A glutamine sat among hydrophobic side chains on a helix of the target, a STAS domain-containing protein from Pseudonocardia. That helix and a nearby strand formed the site for a 78-residue minibinder. All structures and binding changes described here were computed, not measured.

Target: MATRRYEFRVDGRLSEAARSAFVGMRITEVPPQTIIDGDVLDESHLHGIIVQLQTLGITVVSVHPVPG

Starting binder: SYSAENATVEIKDGIAYATYDGKTYTYDLNDSSEFYDFKDGPYLAPVKIEDTEDYERYISFLITKDGSLKVYEYSIER

Here is the predicted structure of the unmutated complex.
Amino acid sequence: MATRRYEFRVDGRLSEAARSAFVGMRITEVPPQTIIDGDVLDESHLHGIIVQLQTLGITVVSVHPVPG
Amino acid sequence: SYSAENATVEIKDGIAYATYDGKTYTYDLNDSSEFYDFKDGPYLAPVKIEDTEDYERYISFLITKDGSLKVYEYSIER
Repeated sequence: MATRRYEFRVDGRLSEAARSAFVGMRITEVPPQTIIDGDVLDESHLHGIIVQLQTLGITVVSVHPVPG
Repeated sequence: SYSAENATVEIKDGIAYATYDGKTYTYDLNDSSEFYDFKDGPYLAPVKIEDTEDYERYISFLITKDGSLKVYEYSIER
């Protein structure tokens, strides 16, 4: 997989600590959710982001590619 | 071996046997494409368990450094 942009939509707000885990990503609060979007380098990066969100206890609402 | 609710991972002779929801998936641990590094421990390559026109569904097995097994099931939309 080549670099693609993805959108990760999650419930709630990200804590300061959680925000620091997603360096290089844009974070937009859209209450009651938060959008994390940016470049995903490969498949391992994509799945690693999702697993990291889940290990932080953050509910992932949706994950999809977005136009550049 | 490692265990969680409805999941186990057993490693024998360089092969990981991951069981979840009554199904077994195998990983050759001599193949670096079969697992990824994660800050809390390795996770086995995600398994695609469903492929539809609208989404793909995966499971991932994470073995943390403390020896805990975590299993995550999630979707990626098309």

The glutamine was target Q54. Initially, binder Y72 lay against target V51, Q54 and T55, binder Y74 and I76 met target I50, and binder E77 paired its backbone with target V63.

## Round 1: E73S/E77N

E73S/E77N merited a look, as it impaired predicted binding. In the binder's last strand, S73 made a backbone hydrogen bond with target Q54, which E73 had only grazed. Binder N77 kept the contacts with target V63 and H64. These contacts did not explain the decline, and the starting design stayed.

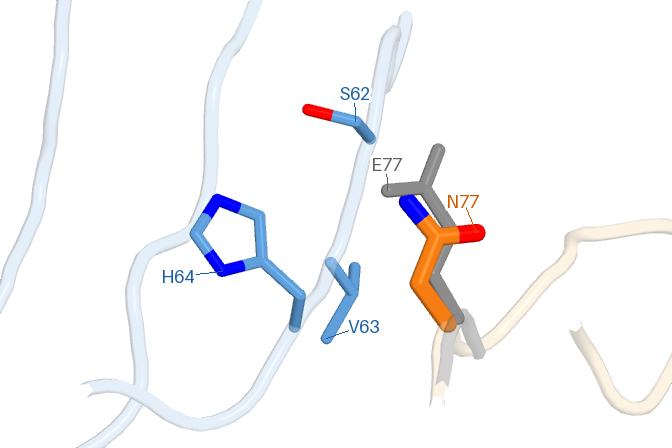
E77N beside target S62, V63 and H64, with the old side chain gray, the new one orange and target residues blue. These views use one predicted model apiece and draw its polar contacts as dashes; the text goes by what most predictions agree on, which may be fewer bonds.

## Round 2: S60D

With S60D applied, predicted binding fell sharply. Binder S60, on a strand, had brushed target V51, whereas the variant could not be placed reliably. A charge beside a hydrophobic helix face may have been too costly to bury. Serine was retained.

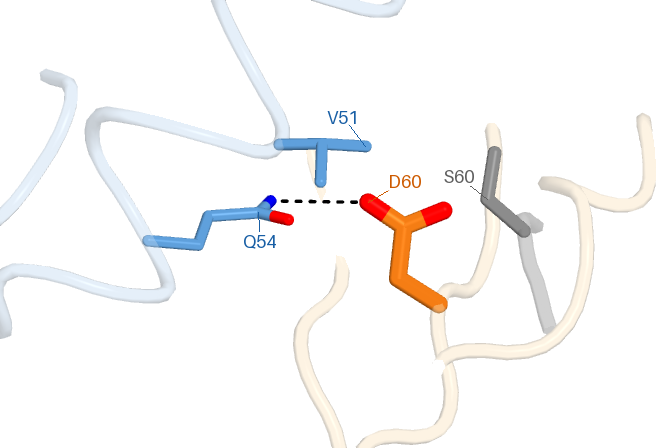
S60D beside target V51 and Q54.

## Round 3: S75E

S75E was annotated as enhancing predicted affinity. Both serine and glutamate at this last-strand position only skimmed target V63, but binder Y58 gained a hydrogen bond to target E43, suggesting an indirect benefit. S75E was carried forward.

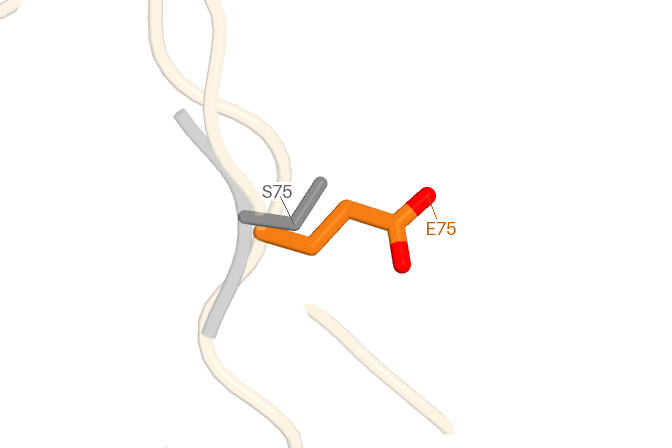
S75E, with no target residue close enough to draw.

## Round 4: L62V/Y72F/E77W

Here L62V/Y72F/E77W was examined, and modelled binding was greatly diminished. Binder position 62 shifted its faint contact from target T55 to V51. Binder F72 spread beyond target Q54 onto V51 and T55, while binder W77 kept its backbone pairing but lost target H64. No single substitution could be blamed, and none was kept.

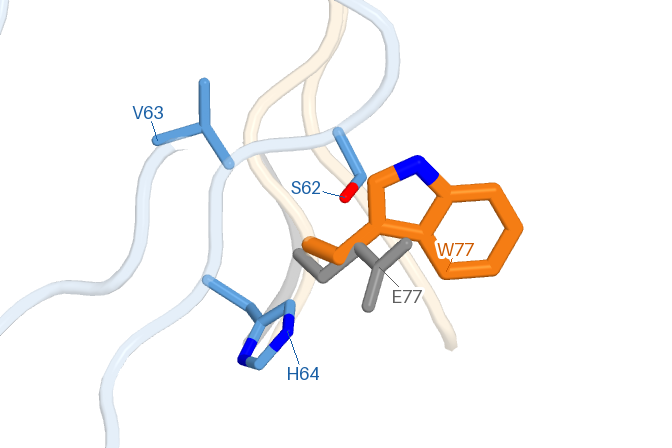
E77W beside target S62, V63 and H64.

## Round 5: F38H

The predicted grip of the F38H variant loosened. Binder F38, on a strand, had rested against target V51 and T55. Histidine kept the threonine contact and added a hydrogen bond there, but left the valine, and binder Y58 lost its bond to target E43. The new polar contact apparently did not repay these losses, so phenylalanine stayed.

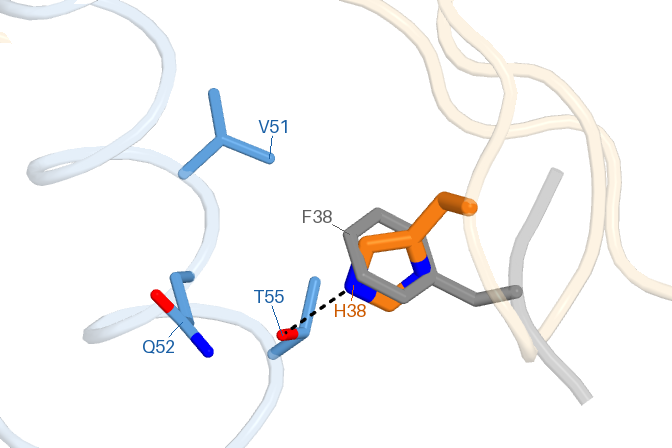
F38H beside target V51, Q52 and T55.

## Round 6: Y72F/E77W

The effect of Y72F/E77W on computed engagement was a large reduction relative to the best design so far. Binder F72 still met target Q54, and binder W77 still met target V63 and H64, leaving the drop unexplained. The pair was unfavorable here even without L62V and was discarded.

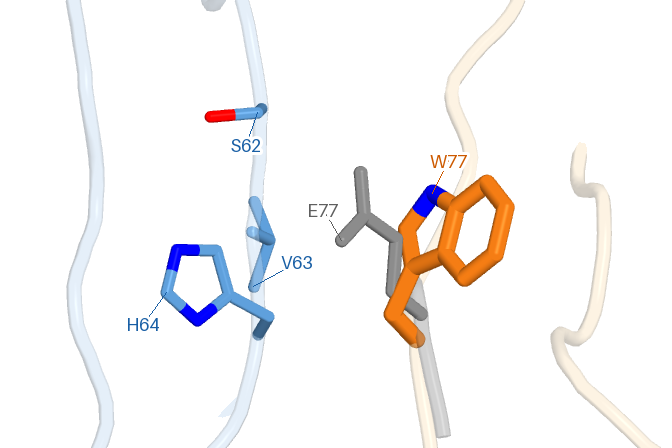
E77W near target S62, V63 and H64.

## Round 7: F38D/Y58F

F38D/Y58F was worth noting because it impaired modelled binding. Binder D38 gave up the packing against target V51 and T55, as might be expected of a short, charged side chain. Binder F58 still touched target H47 but, lacking the hydroxyl, no longer bonded to target E43. Either loss could have mattered, and neither substitution was kept.

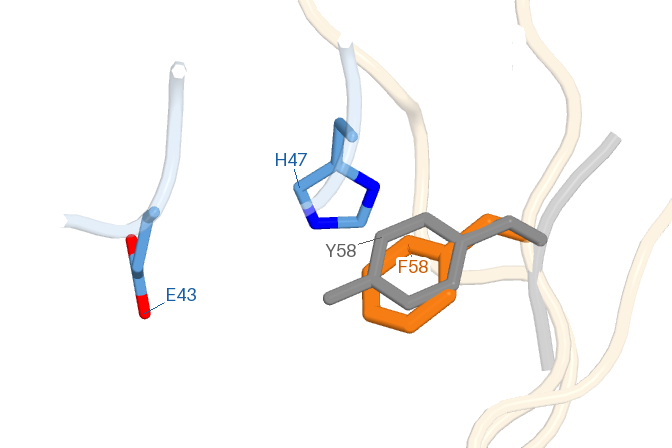
Y58F beside target E43 and H47.

## Round 8: P42I/E77W

When P42I/E77W was applied, predicted binding went up. Binder position 42, on a strand, had no stable target contact before or after, and binder W77 preserved the contacts with target V63 and H64.

The gains centered on target Q54: binder Y43 packed against it, binder S60 hydrogen-bonded to it, and binder Y72 bonded to its backbone. An unfavorable approach between binder E56 and target E43 also disappeared. Removing proline may have let the sheet settle differently, though its contribution was not isolated. Both substitutions were carried forward.

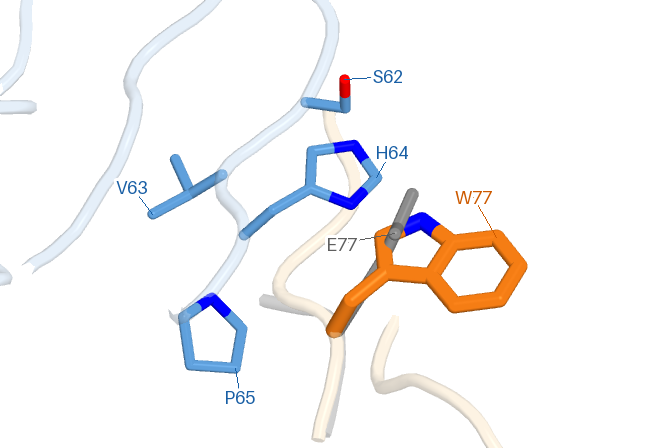
E77W beside target S62, V63, H64 and P65.

## Round 9: E75I

The computed annotation for E75I was affinity-reducing. Binder E75 by now formed backbone hydrogen bonds with target V61 and V63, whereas isoleucine merely grazed the latter. Binder S60 also lost its bond to target Q54. Although isoleucine generally suits strands, it seemed to disturb this strand's alignment, and glutamate stayed.

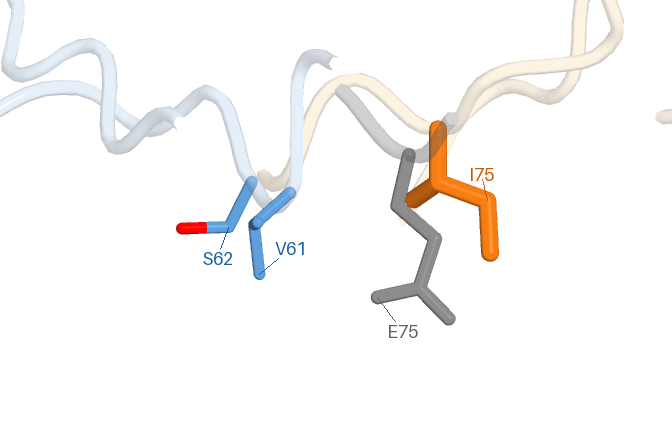
E75I beside target V61 and S62.

## Round 10: K12R/D37K/Y72F

K12R/D37K/Y72F was examined next, and it enhanced predicted binding. Binder positions 12 and 37 made no lasting target contact in either form. Binder F72 gave up tyrosine's bond to the target Q54 backbone but added target G57 to its packing against Q54 and T59. Binder K70 gained a bond to the target G57 backbone, and binder Y74 reached target V61.

A ring without the hydroxyl may have fitted this target loop better, but the credit could not be divided. All three substitutions entered the best design so far.

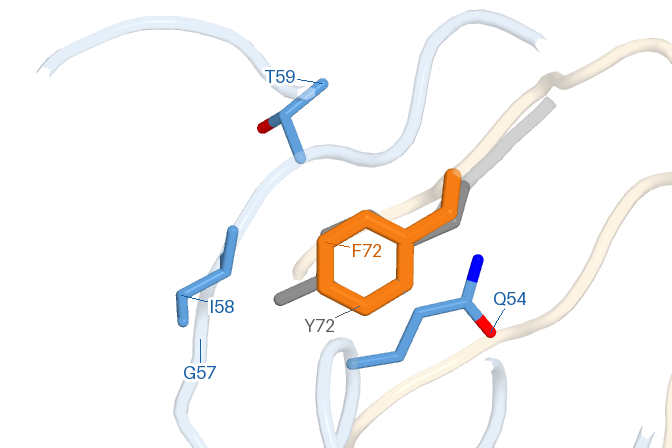
Y72F beside target Q54, G57, I58 and T59.

## Round 11: L62V

The modelled grip of the L62V variant loosened greatly. Binder L62 had only skimmed target Q54, T55 and G57, yet with valine the whole binder moved. Binder Y43 lost target Q54, and binder Y36 lost target T55. Leucine's longer side chain probably supported the docking geometry from its strand, and it was retained.

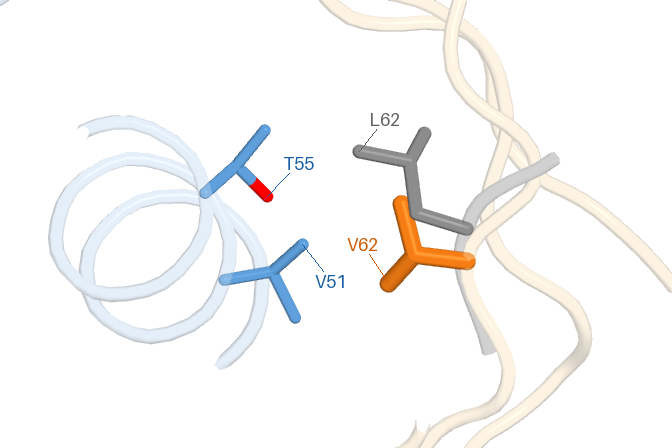
L62V beside target V51 and T55, with the old binder laid onto the new pose.

## Round 12: E73D/W77L

Under E73D/W77L, predicted engagement was much reduced relative to the best design so far. The shorter binder D73 lost faint contacts with target V60 and V61, while binder L77 held on to target V63 and H64. Hydrogen bonds from binder S60 and K70 also vanished. The two substitutions were not separated, and both were dropped.

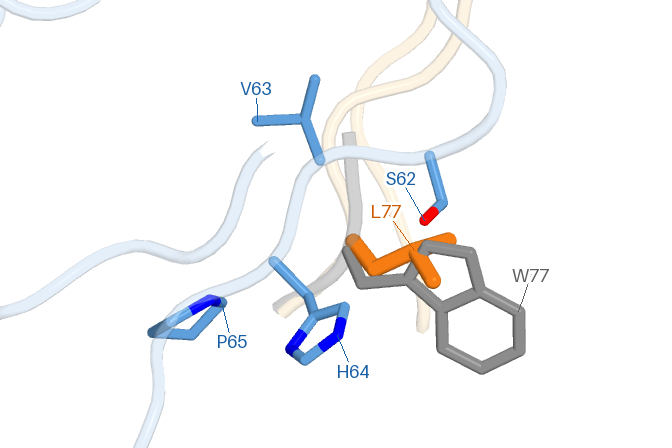
W77L beside target S62, V63, H64 and P65.

## Round 13: Y36I/F38T/E73K

Y36I/F38T/E73K deserved a look, since it severely impaired predicted binding. Binder Y36 and F38 had both leaned on target T55, and binder E73 had brushed target V60 and V61. No dependable arrangement emerged for the variant, which was set aside. Losing both rings, reversing the charge, or the combination could have been responsible.

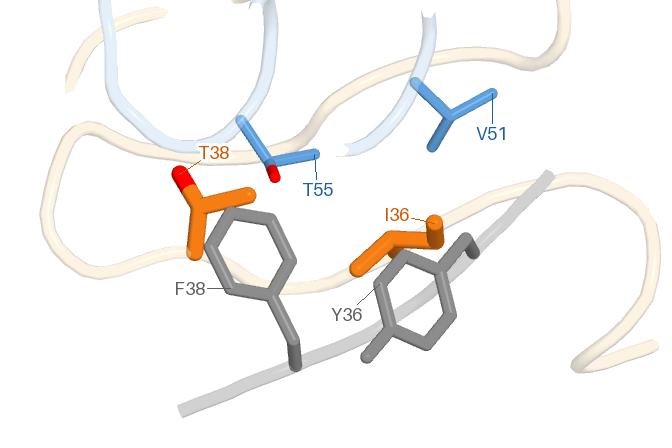
Y36I and F38T beside target V51 and T55.

## Round 14: Y36L/W77Q/R78W

With Y36L/W77Q/R78W applied, computed binding went down steeply. Binder L36 scarcely reached target T55, binder Q77 lost target H64, and the terminal binder W78 only grazed target P65, as arginine had. Binder E75 also lost its backbone bond to target V61. Reduced packing on both helix and strand was a plausible cause, and the set was rejected.

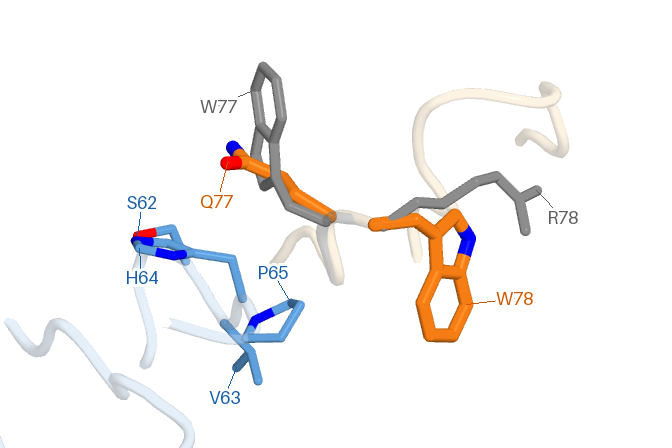
W77Q and R78W beside target S62, V63, H64 and P65.

## Round 15: Y74V/I76L/W77T

Y74V/I76L/W77T was annotated as strongly reducing predicted affinity. Binder Y74 had covered target I50, Q54, V60 and V61, binder I76 had met target I50, and binder W77 had met target V63 and H64. The variant found no convincing placement, perhaps because its last strand offered too little hydrophobic surface. It was not kept.

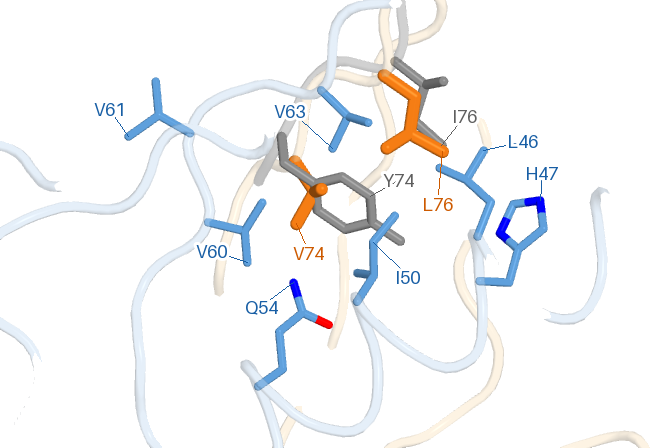
Y74V and I76L near target L46, I50, Q54, V60 and V63, with the variant laid onto the earlier design's pose.

## Round 16: L62P/W77E

Here L62P/W77E was examined, and expected binding was diminished. Binder E77 preserved tryptophan's contacts, while binder P62 settled against target V51 as the binder shifted. As with L62V, binder Y36 left target T55 and binder Y43 left target Q54. That resemblance implicated the loss of leucine without proving it. Neither substitution was adopted.

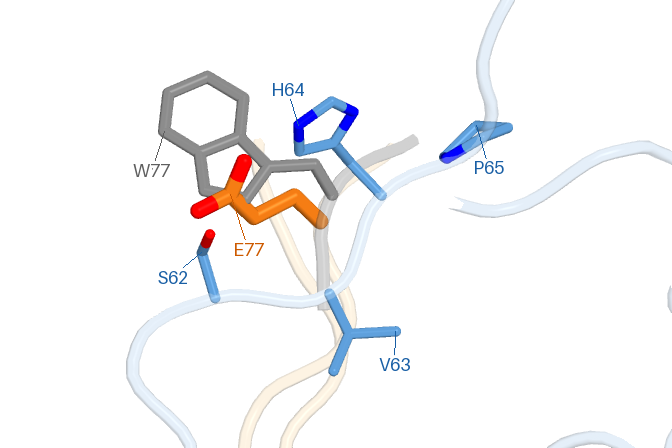
W77E beside target S62, V63, H64 and P65.

## Round 17: E75S/W77L

The predicted grip of the E75S/W77L variant loosened markedly. Binder L77 kept tryptophan's contacts, but binder S75 lost the backbone bonds to target V61 and V63. The binder moved, and its S60 and K70 lost their hydrogen bonds. The weakened strand pairing echoed E75I, though W77L may have contributed. The pair was discarded.

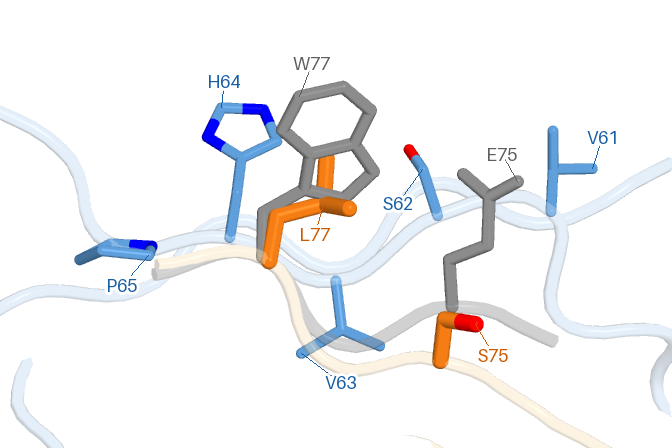
W77L and E75S beside target V61, S62, V63, H64 and P65.

## Round 18: E75H/R78L

E75H/R78L left modelled engagement far below that of the best design so far. Binder L78, like arginine, hardly met target P65. Binder H75 lost the backbone pairing with target V61 and V63, as isoleucine and serine had. Glutamate seemed to favor that alignment, although the contacts did not show how. Both substitutions were dropped.

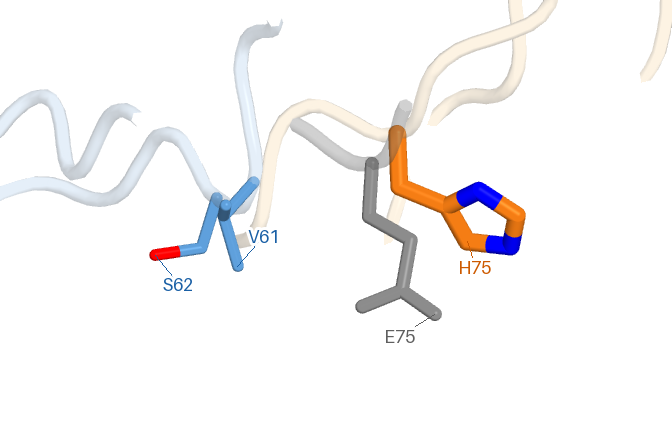
E75H beside target V61 and S62.

## Round 19: Y74F

Y74F was worth a look because it impaired predicted binding. Binder F74 still lay against target I50, Q54 and V60 but lost target V61, while binder I76 gained target V63. Tyrosine's hydroxyl may have supplied useful reach toward the target strand, and tyrosine stayed.

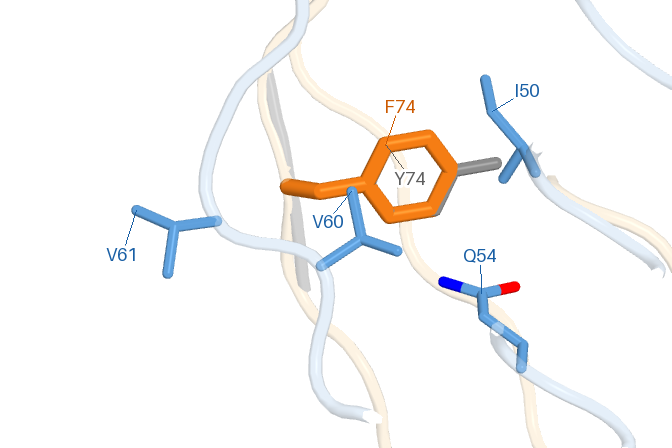
Y74F beside target I50, Q54, V60 and V61.

## The overall best design

The round 10 design was the overall best, carrying K12R/D37K/P42I/Y72F/S75E/E77W. Its predicted binding was far better than the starting design's, and its interface was modelled with confidence.

Final binder: SYSAENATVEIRDGIAYATYDGKTYTYDLNDSSEFYKFKDGIYLAPVKIEDTEDYERYISFLITKDGSLKVFEYEIWR

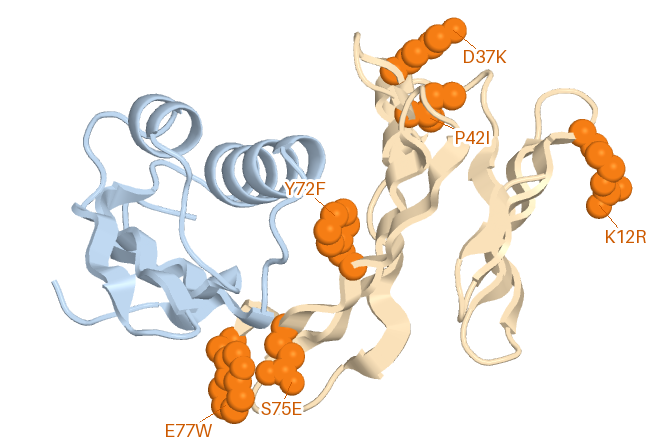
The whole final complex, with the target pale blue, the binder pale orange and side chains that differ from the start as orange spheres.

## What this target wanted

The predictions favored a binder strand paired with target V61 and V63 through the backbones of binder E75 and W77, with the tryptophan also resting on target H64. Along that strand they favored bulky hydrophobic groups: binder F72 against target Q54, G57 and T59, binder Y74 bridging the target's helix and strand, and binder I76 on target I50.

On the helix, the preferred design set aromatic binder Y36 and F38 against target T55 and offered the hydroxyl-bearing binder Y43 and S60 to target Q54. Binder K70 bonded to the target G57 backbone, and leucine was favored at binder position 62 despite its light contact.

The predictions disfavored aspartate at binder position 60, histidine at 38, valine at 62, phenylalanine at 74 and every tested alternative to glutamate at 75. Combinations that removed the rings at binder positions 36, 38 or 77 also fared poorly. Context mattered as well: Y72F and E77W sharply lowered predicted binding as a pair in an earlier design, yet both belonged to the best one.